# Side-chain replacements in a minibinder against a Nocardia aryl carrier-like protein

The target is an aryl carrier-like protein from Nocardia.

Target sequence: MTLSFAEVRAAVAAELYLEPEQLDPAADLFAAGLDSVRALALVERWRAAGARIGFMDLIEGPTLGEWWERLRVDG

Starting binder: SYRPVLPRATNPRAYDLGNRQVFAVELDGRTTVILARPEGDRITPEFLDEDGTRLPEYERDPRYEVRFEPQ

Here is the predicted structure of the unmutated complex.
């Protein structure tokens, strides 16, 4: 997997209509307004880039920090 | 809020993802995700595996019909 943290942060921030610097890595992204449709689109995009991540991973640990840990370690 | 009723499933868990509920269950020996999409006065289930890939075979099989009950 060749995705960087900055790329992942920017992608998530864009789905929330935020600048990347506004995104708190500890905040619950679904409580911040991310919905299942946009989360699935991110999973599909990251899996197409070679990441080993699944939708269940995102909903079980719903923060940017947790998503990056899964993306960095597994993929 | 509501819960899925699917006799072949066990260990249901609910997650709030924006303005809809998502459920994870154990079904046929694997974790299966059920998206509950309201469509007017109906709730339509969509079945995904844990990676997020659609399982349309479950959507077409009457043995896996899901009812949603209010809590």
């Amino acid at each position: 997997m060749t995705l960087s943290f900055a790329e992942v942060r920017a992608a998530v921030a864009a789905e929330l209509y935020l600048e990347p610097e506004q995104l708190d890595p500890a905040a619950d992204l679904f409580a911040a307004g991310l919905d299942s449709v946009r989360a699935l689109a991110l999973v599909e995009r990251w899996r197409a880039a070679g990441a080993r991540i699944g939708f269940m991973d995102l909903i079980e640990g719903p923060t940017l920090g947790e998503w990056w840990e899964r993306l960095r370690v597994d993929g | 809020s509501y819960r899925p009723v699917l006799p072949r499933a066990t260990n249901p868990r609910a997650y709030d993802l924006g303005n809809r509920q998502v459920f994870a269950v154990e079904l046929d020996g694997r974790t299966t995700v059920i998206l509950a999409r309201p469509e007017g006065d109906r709730i339509t289930p969509e079945f995904l595996d844990e990676d997020g890939t659609r399982l349309p075979e479950y959507e077409r099989d009457p043995r896996y019909e899901v009812r949603f009950e209010p809590q």

Every structure and binding outcome here is a computed prediction, and none comes from an assay.

## R20->Q + E50->L + D51->Y + G52->L

Would swapping the starting binder for this mutant improve our design?

Prediction: No, it is a large setback.

Originally, binder R20 hydrogen-bonds to target S36. The binder loop at E50 and D51 makes backbone hydrogen bonds to target F55 and M56, and D51 forms a salt bridge with target R47. The mutant cannot be placed reliably. Three hydrophobic replacements, one removing a flexible glycine, may distort that loop.

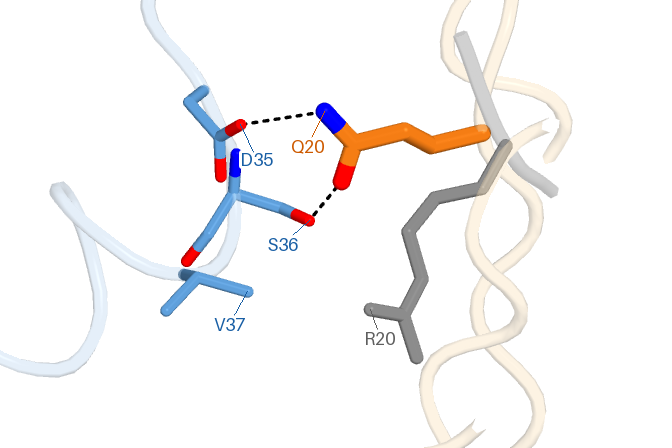
R20->Q near target D35, S36 and V37, with the old side chain gray, the new one orange and target residues blue. Dashes in these pictures mark polar contacts in a single prediction; a bond that most other predictions lack is treated as absent in the text.

## L17->Y

How does affinity change with L17->Y?

Prediction: It falls steeply.

From the binder's second strand, L17 nestles against target F30, S36, F55 and I59, a mostly hydrophobic helical patch. Tyrosine keeps these contacts except F55. Its long, flat ring probably fits less well than leucine's compact branch.

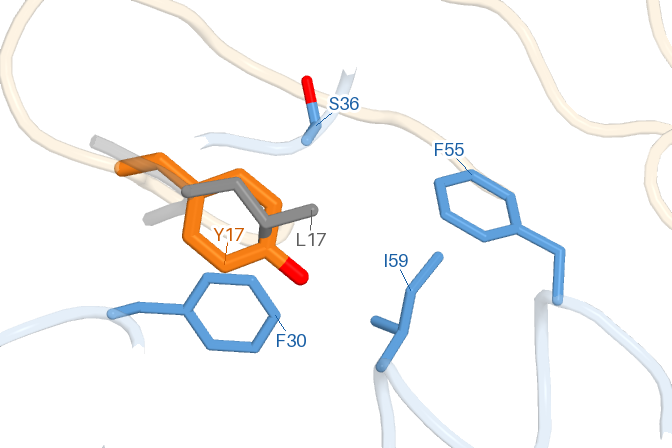
L17->Y with target F30, S36, F55 and I59.

## L17->I + L35->Y + R37->A + E50->M

Does this combination improve or worsen binding?

Prediction: It worsens it greatly.

No dependable pose emerges. Binder L17 and L35 both normally touch target F55, and binder E50 lies against target M56, while binder R37 has no regular partner. Reshaping several contacts at once may spoil the fit, but no single replacement can be blamed.

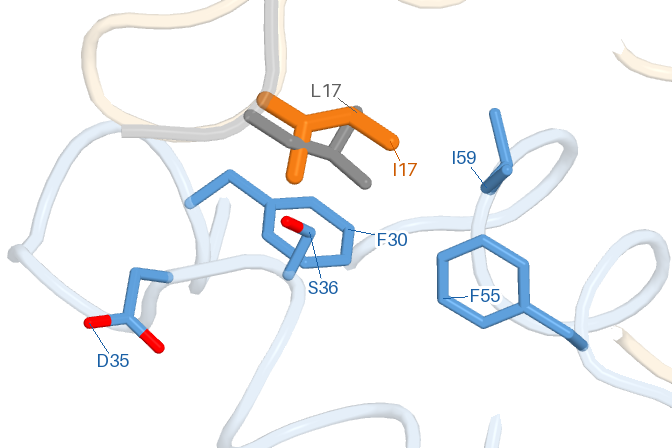
L17->I with target F30, S36, F55 and I59.

## D51->L

Is D51->L a help or a liability?

Prediction: It is a serious liability.

This replacement alone leaves the model without a trustworthy complex. Leucine cannot offer target R47 a negative charge, and it may also unsettle the binder loop whose backbone bonds to target F55.

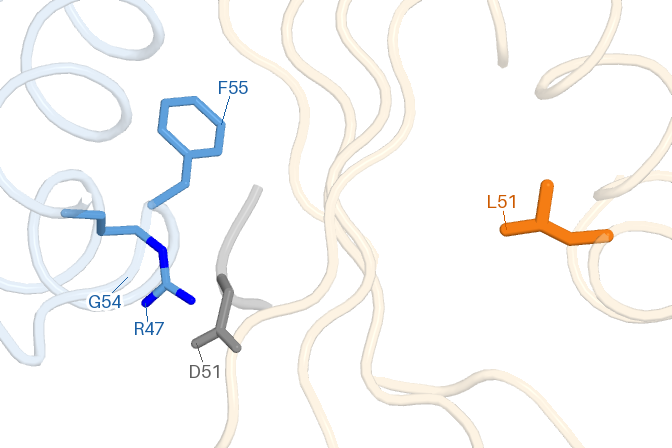
D51->L laid onto the earlier pose, beside target R47, G54 and F55.

## L17->D + E50->A

Is this pair a good idea or a bad one for binding?

Prediction: A bad one; binding drops sharply.

The contacts rearrange. Binder D17 leaves target F30 and I59 for G54 and the F55 backbone, binder A50 bonds to target S36, and binder D51 loses target R47. A carboxylate is costly to bury in a hydrophobic patch, which could explain the move.

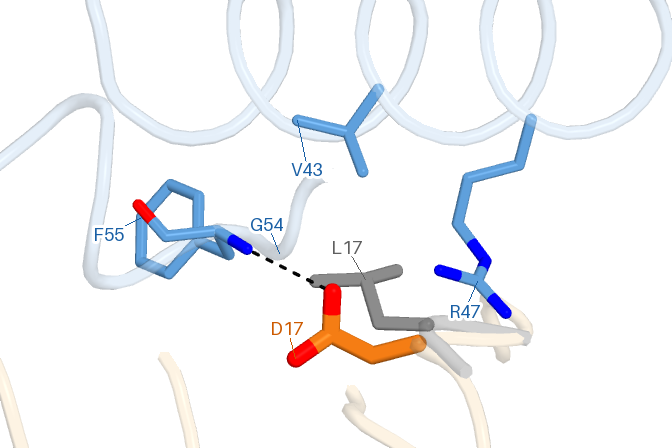
L17->D with target V43, R47, G54 and F55, the old binder laid onto the new pose.

## L35->W + D51->H

Would this mutant improve on the running best, still the starting binder?

Prediction: No, it is a setback.

On the fourth strand, binder W35 spreads beyond target F55 to F30, S36 and I59, but the pose shifts. Binder L17 loses target S36 and F55, and binder H51 keeps neither the salt bridge nor the backbone bond. Tryptophan seems to compete for L17's space.

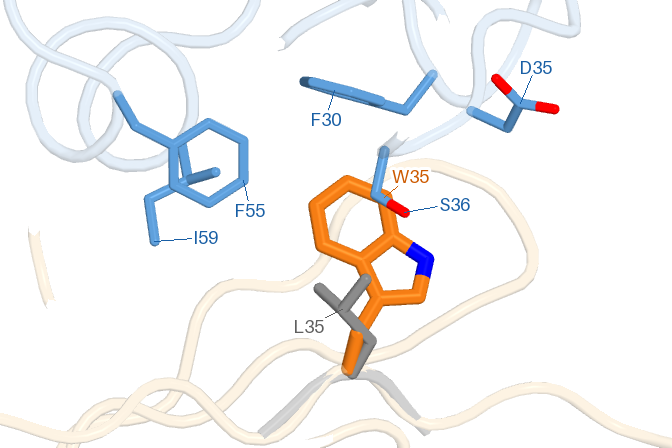
L35->W with target F30, S36, F55 and I59, the old binder laid onto the new pose.

## D51->E

What happens to affinity with D51->E?

Prediction: It holds about steady, so D51 stays.

Binder E51 still rests against target R47 and bonds to the F55 backbone, although the salt bridge disappears. Set beside leucine, this suggests that an acidic residue and an intact backbone bond matter more than exact ion-pair geometry.

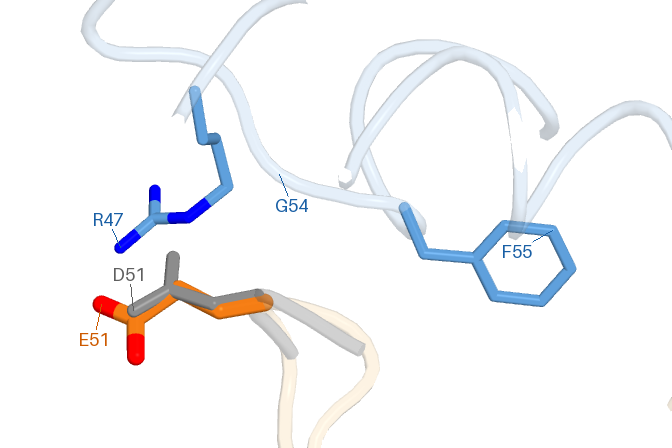
D51->E beside target R47, G54 and F55.

## N19->A + R20->Q

Can you tell whether this pair improves or worsens binding?

Prediction: It improves it, and the mutant becomes the running best.

Binder Q20, on the third strand, keeps the hydrogen bond to target S36 using a neutral amide. Binder loop position 19 has no lasting contact before or after. The contacts do not explain the gain, and either replacement could be responsible.

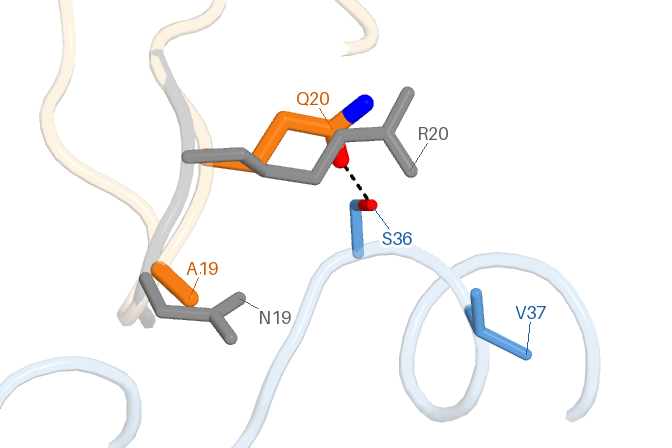
N19->A + R20->Q near target S36 and V37.

## P45->F

Does P45->F aid binding, or is it a liability?

Prediction: It is a liability.

Neither residue at this position on the binder's fifth strand engages the target, so contacts offer no explanation. Proline's rigidity may help shape the strand leading to the binding loop.

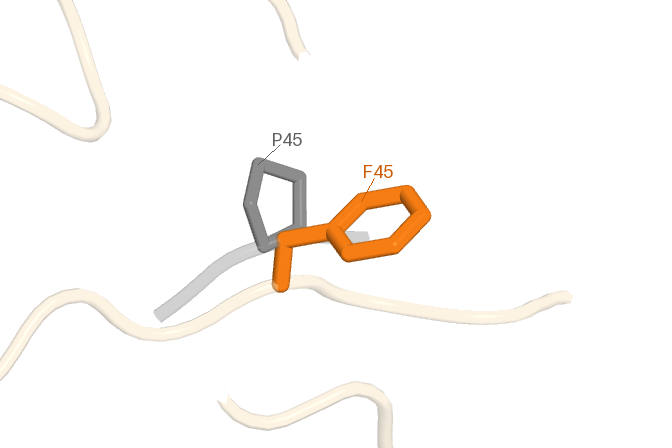
P45->F, with no target residue close enough to draw.

## L17->Q + Q20->K + L35->N + L48->F

Good idea or bad idea for binding?

Prediction: Bad idea; binding drops a long way.

The model finds no convincing placement. Binder L17, L35 and L48 normally surround target F55, with L48 also reaching target L40. Turning two into polar amides and enlarging the third plausibly dismantles this hydrophobic cluster, though lysine's part is unknown.

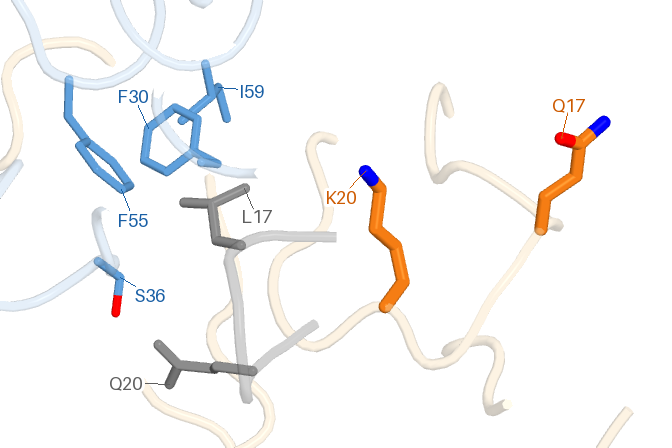
L17->Q + Q20->K laid onto the earlier pose, with target F30, S36, F55 and I59.

## Y15->L + L17->M + G18->Y + L48->T

Should this mutant displace the running best?

Prediction: No, it is a major setback.

Binder Y15 normally covers target M56, I59 and E60, while binder G18 only grazes target F30. The mutant's pose is too uncertain to read. Smaller side chains at 15 and 48 may leave gaps, and tyrosine may strain the loop at 18.

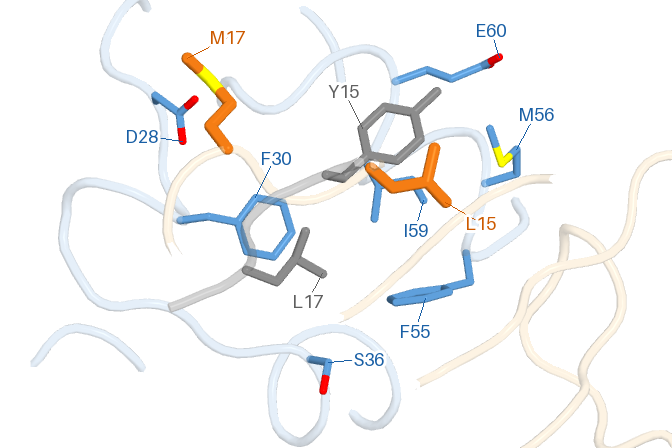
Y15->L + L17->M laid onto the earlier pose, with target F30, F55, M56, I59 and E60.

## A24->G + V33->I + L35->F + D51->Y

How does affinity respond to these replacements?

Prediction: It falls.

Binder I33 and F35 keep target F55 and add M56 and S36, respectively. However, binder G24 nearly loses target M56, and binder L48 loses target L40. Binder Y51 leans on target R47 without the salt bridge or the backbone bond to F55. The added bulk apparently cannot repay these losses.

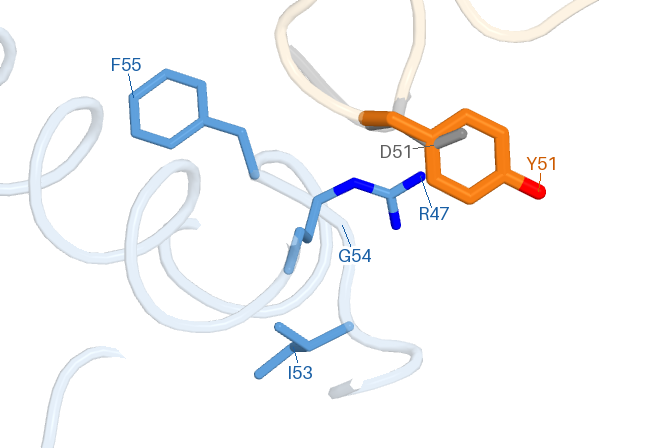
D51->Y beside target R47, I53, G54 and F55.

## D16->R

Can you tell whether D16->R improves or worsens binding to the target?

Prediction: It improves it, and R16 joins A19 and Q20 in the running best.

Both side chains at this second-strand binder position only brush target F30, so no new contact accounts for the gain. The target is acidic overall, and reversing a negative charge may improve long-range attraction.

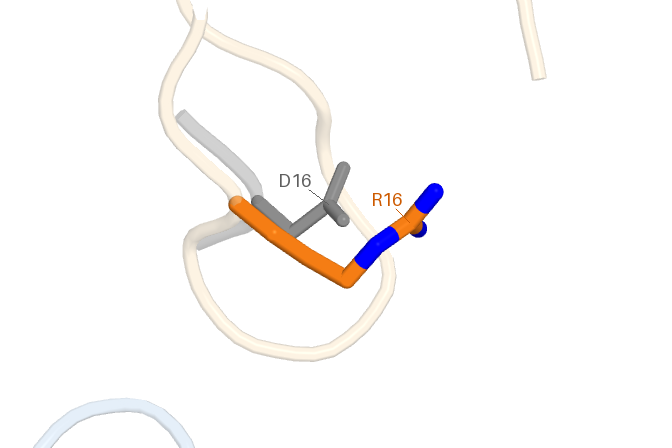
D16->R, with no target residue close enough to draw.

## V22->A + P45->F

Is this pair an asset or a liability for binding?

Prediction: A liability.

Binder position 22, on the third strand, stays at the fringe of target I59, and binder F45 remains out of contact. Target S36 loses binder L17 but gains a hydrogen bond from binder R37. Since P45->F is unfavorable alone, alanine need not be the cause.

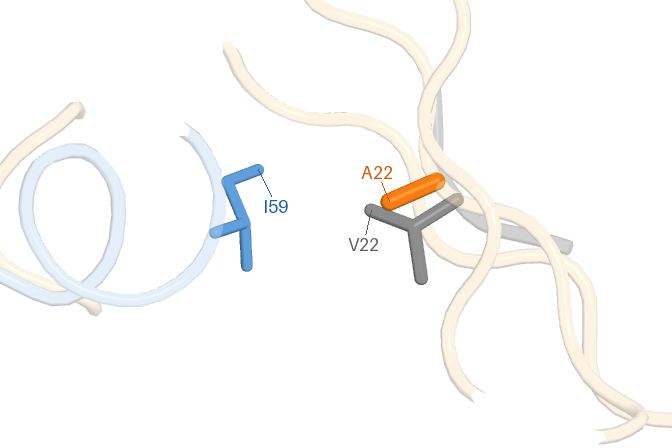
V22->A near target I59.

## P45->F

With R16 in place, is P45->F alone a good idea or a bad one?

Prediction: A bad one; binding drops again.

Binder position 45 still makes no sustained contact. The repeated loss points to an indirect role for proline, perhaps in holding the binder's shape.

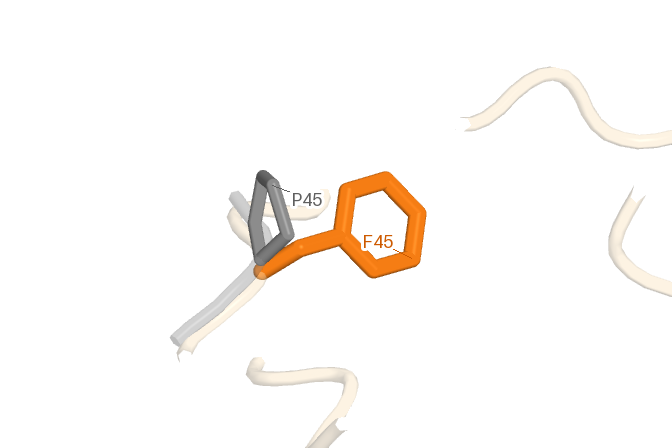
P45->F, with no target residue near enough to be shown.

## R16->M + Q20->W

Would trading the running best for this mutant be an improvement?

Prediction: No, it is a large setback.

Binder W20 lies against target D35 instead of hydrogen-bonding to S36, and binder Y15 loses target E60. Binder M16 still skims target F30, but without a positive charge. Either the lost hydrogen bond or the lost charge could contribute.

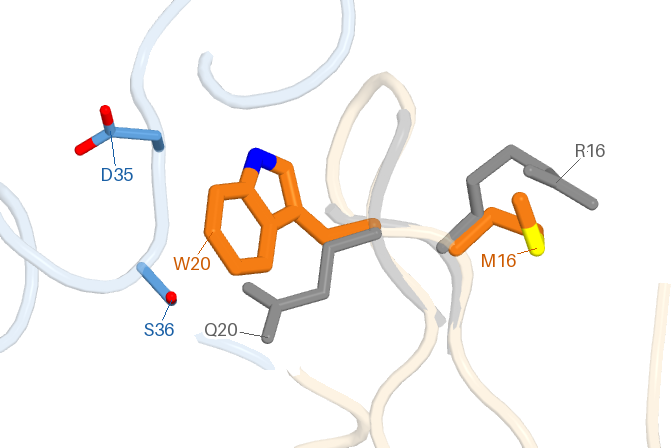
R16->M + Q20->W near target D35 and S36.

## P12->V + A14->P + V22->A + T32->I

What change in affinity follows from this combination?

Prediction: It rises, and all four replacements are kept.

Binder positions 12, 14 and 32 have no persistent target contact before or after. Binder A22 remains marginal to target I59, and binder L17 loses target S36. Contacts do not explain the gain. Proline at 14 and isoleucine at 32 might steady the binder's sheet, but their effects are not isolated.

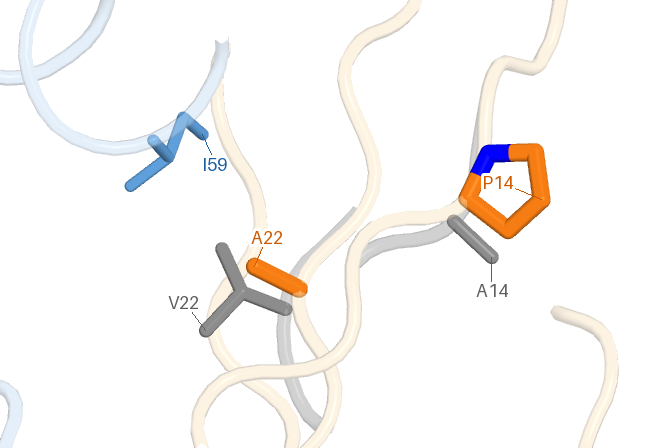
V22->A + A14->P, with target I59.

## The final design

The best design overall carries P12->V + A14->P + D16->R + N19->A + R20->Q + V22->A + T32->I. It is predicted to bind far better than the starting binder, with a confidently modelled interface.

Final binder: SYRPVLPRATNVRPYRLGAQQAFAVELDGRTIVILARPEGDRITPEFLDEDGTRLPEYERDPRYEVRFEPQ

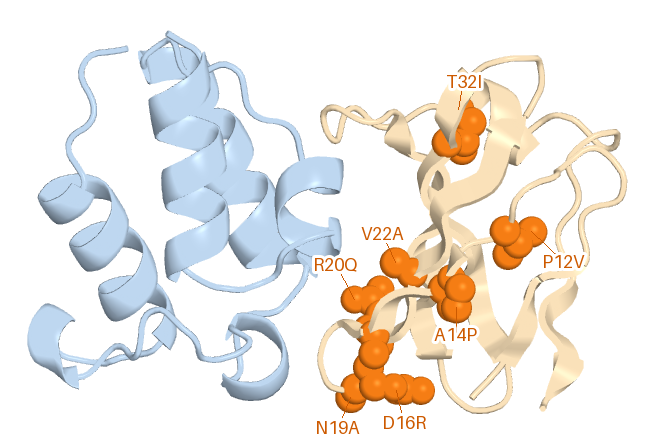
The final complex, with the target pale blue, the binder pale orange and side chains that differ from the start as orange spheres.

## What this target wants

The predictions favor a closely fitted hydrophobic face. Binder L17 meets target F30 and I59, while binder V33, L35 and L48 gather around target F55. Binder Y15 and the small A24 cover target M56. These aliphatic side chains and the tyrosine are best retained.

At the edges, the predictions favor glutamine at binder position 20 for target S36, and an acidic residue at 51 facing target R47. The backbone of binder E50 and D51 should stay paired with target F55 and M56. The modelled gains come from the periphery, most clearly arginine at 16.

Avoid tyrosine at 17, leucine at 51 and phenylalanine at 45, each unfavorable alone in the predictions. Polar residues in the hydrophobic cluster and aromatics at 20, 35 or 51 also look risky, though they appear only in combinations.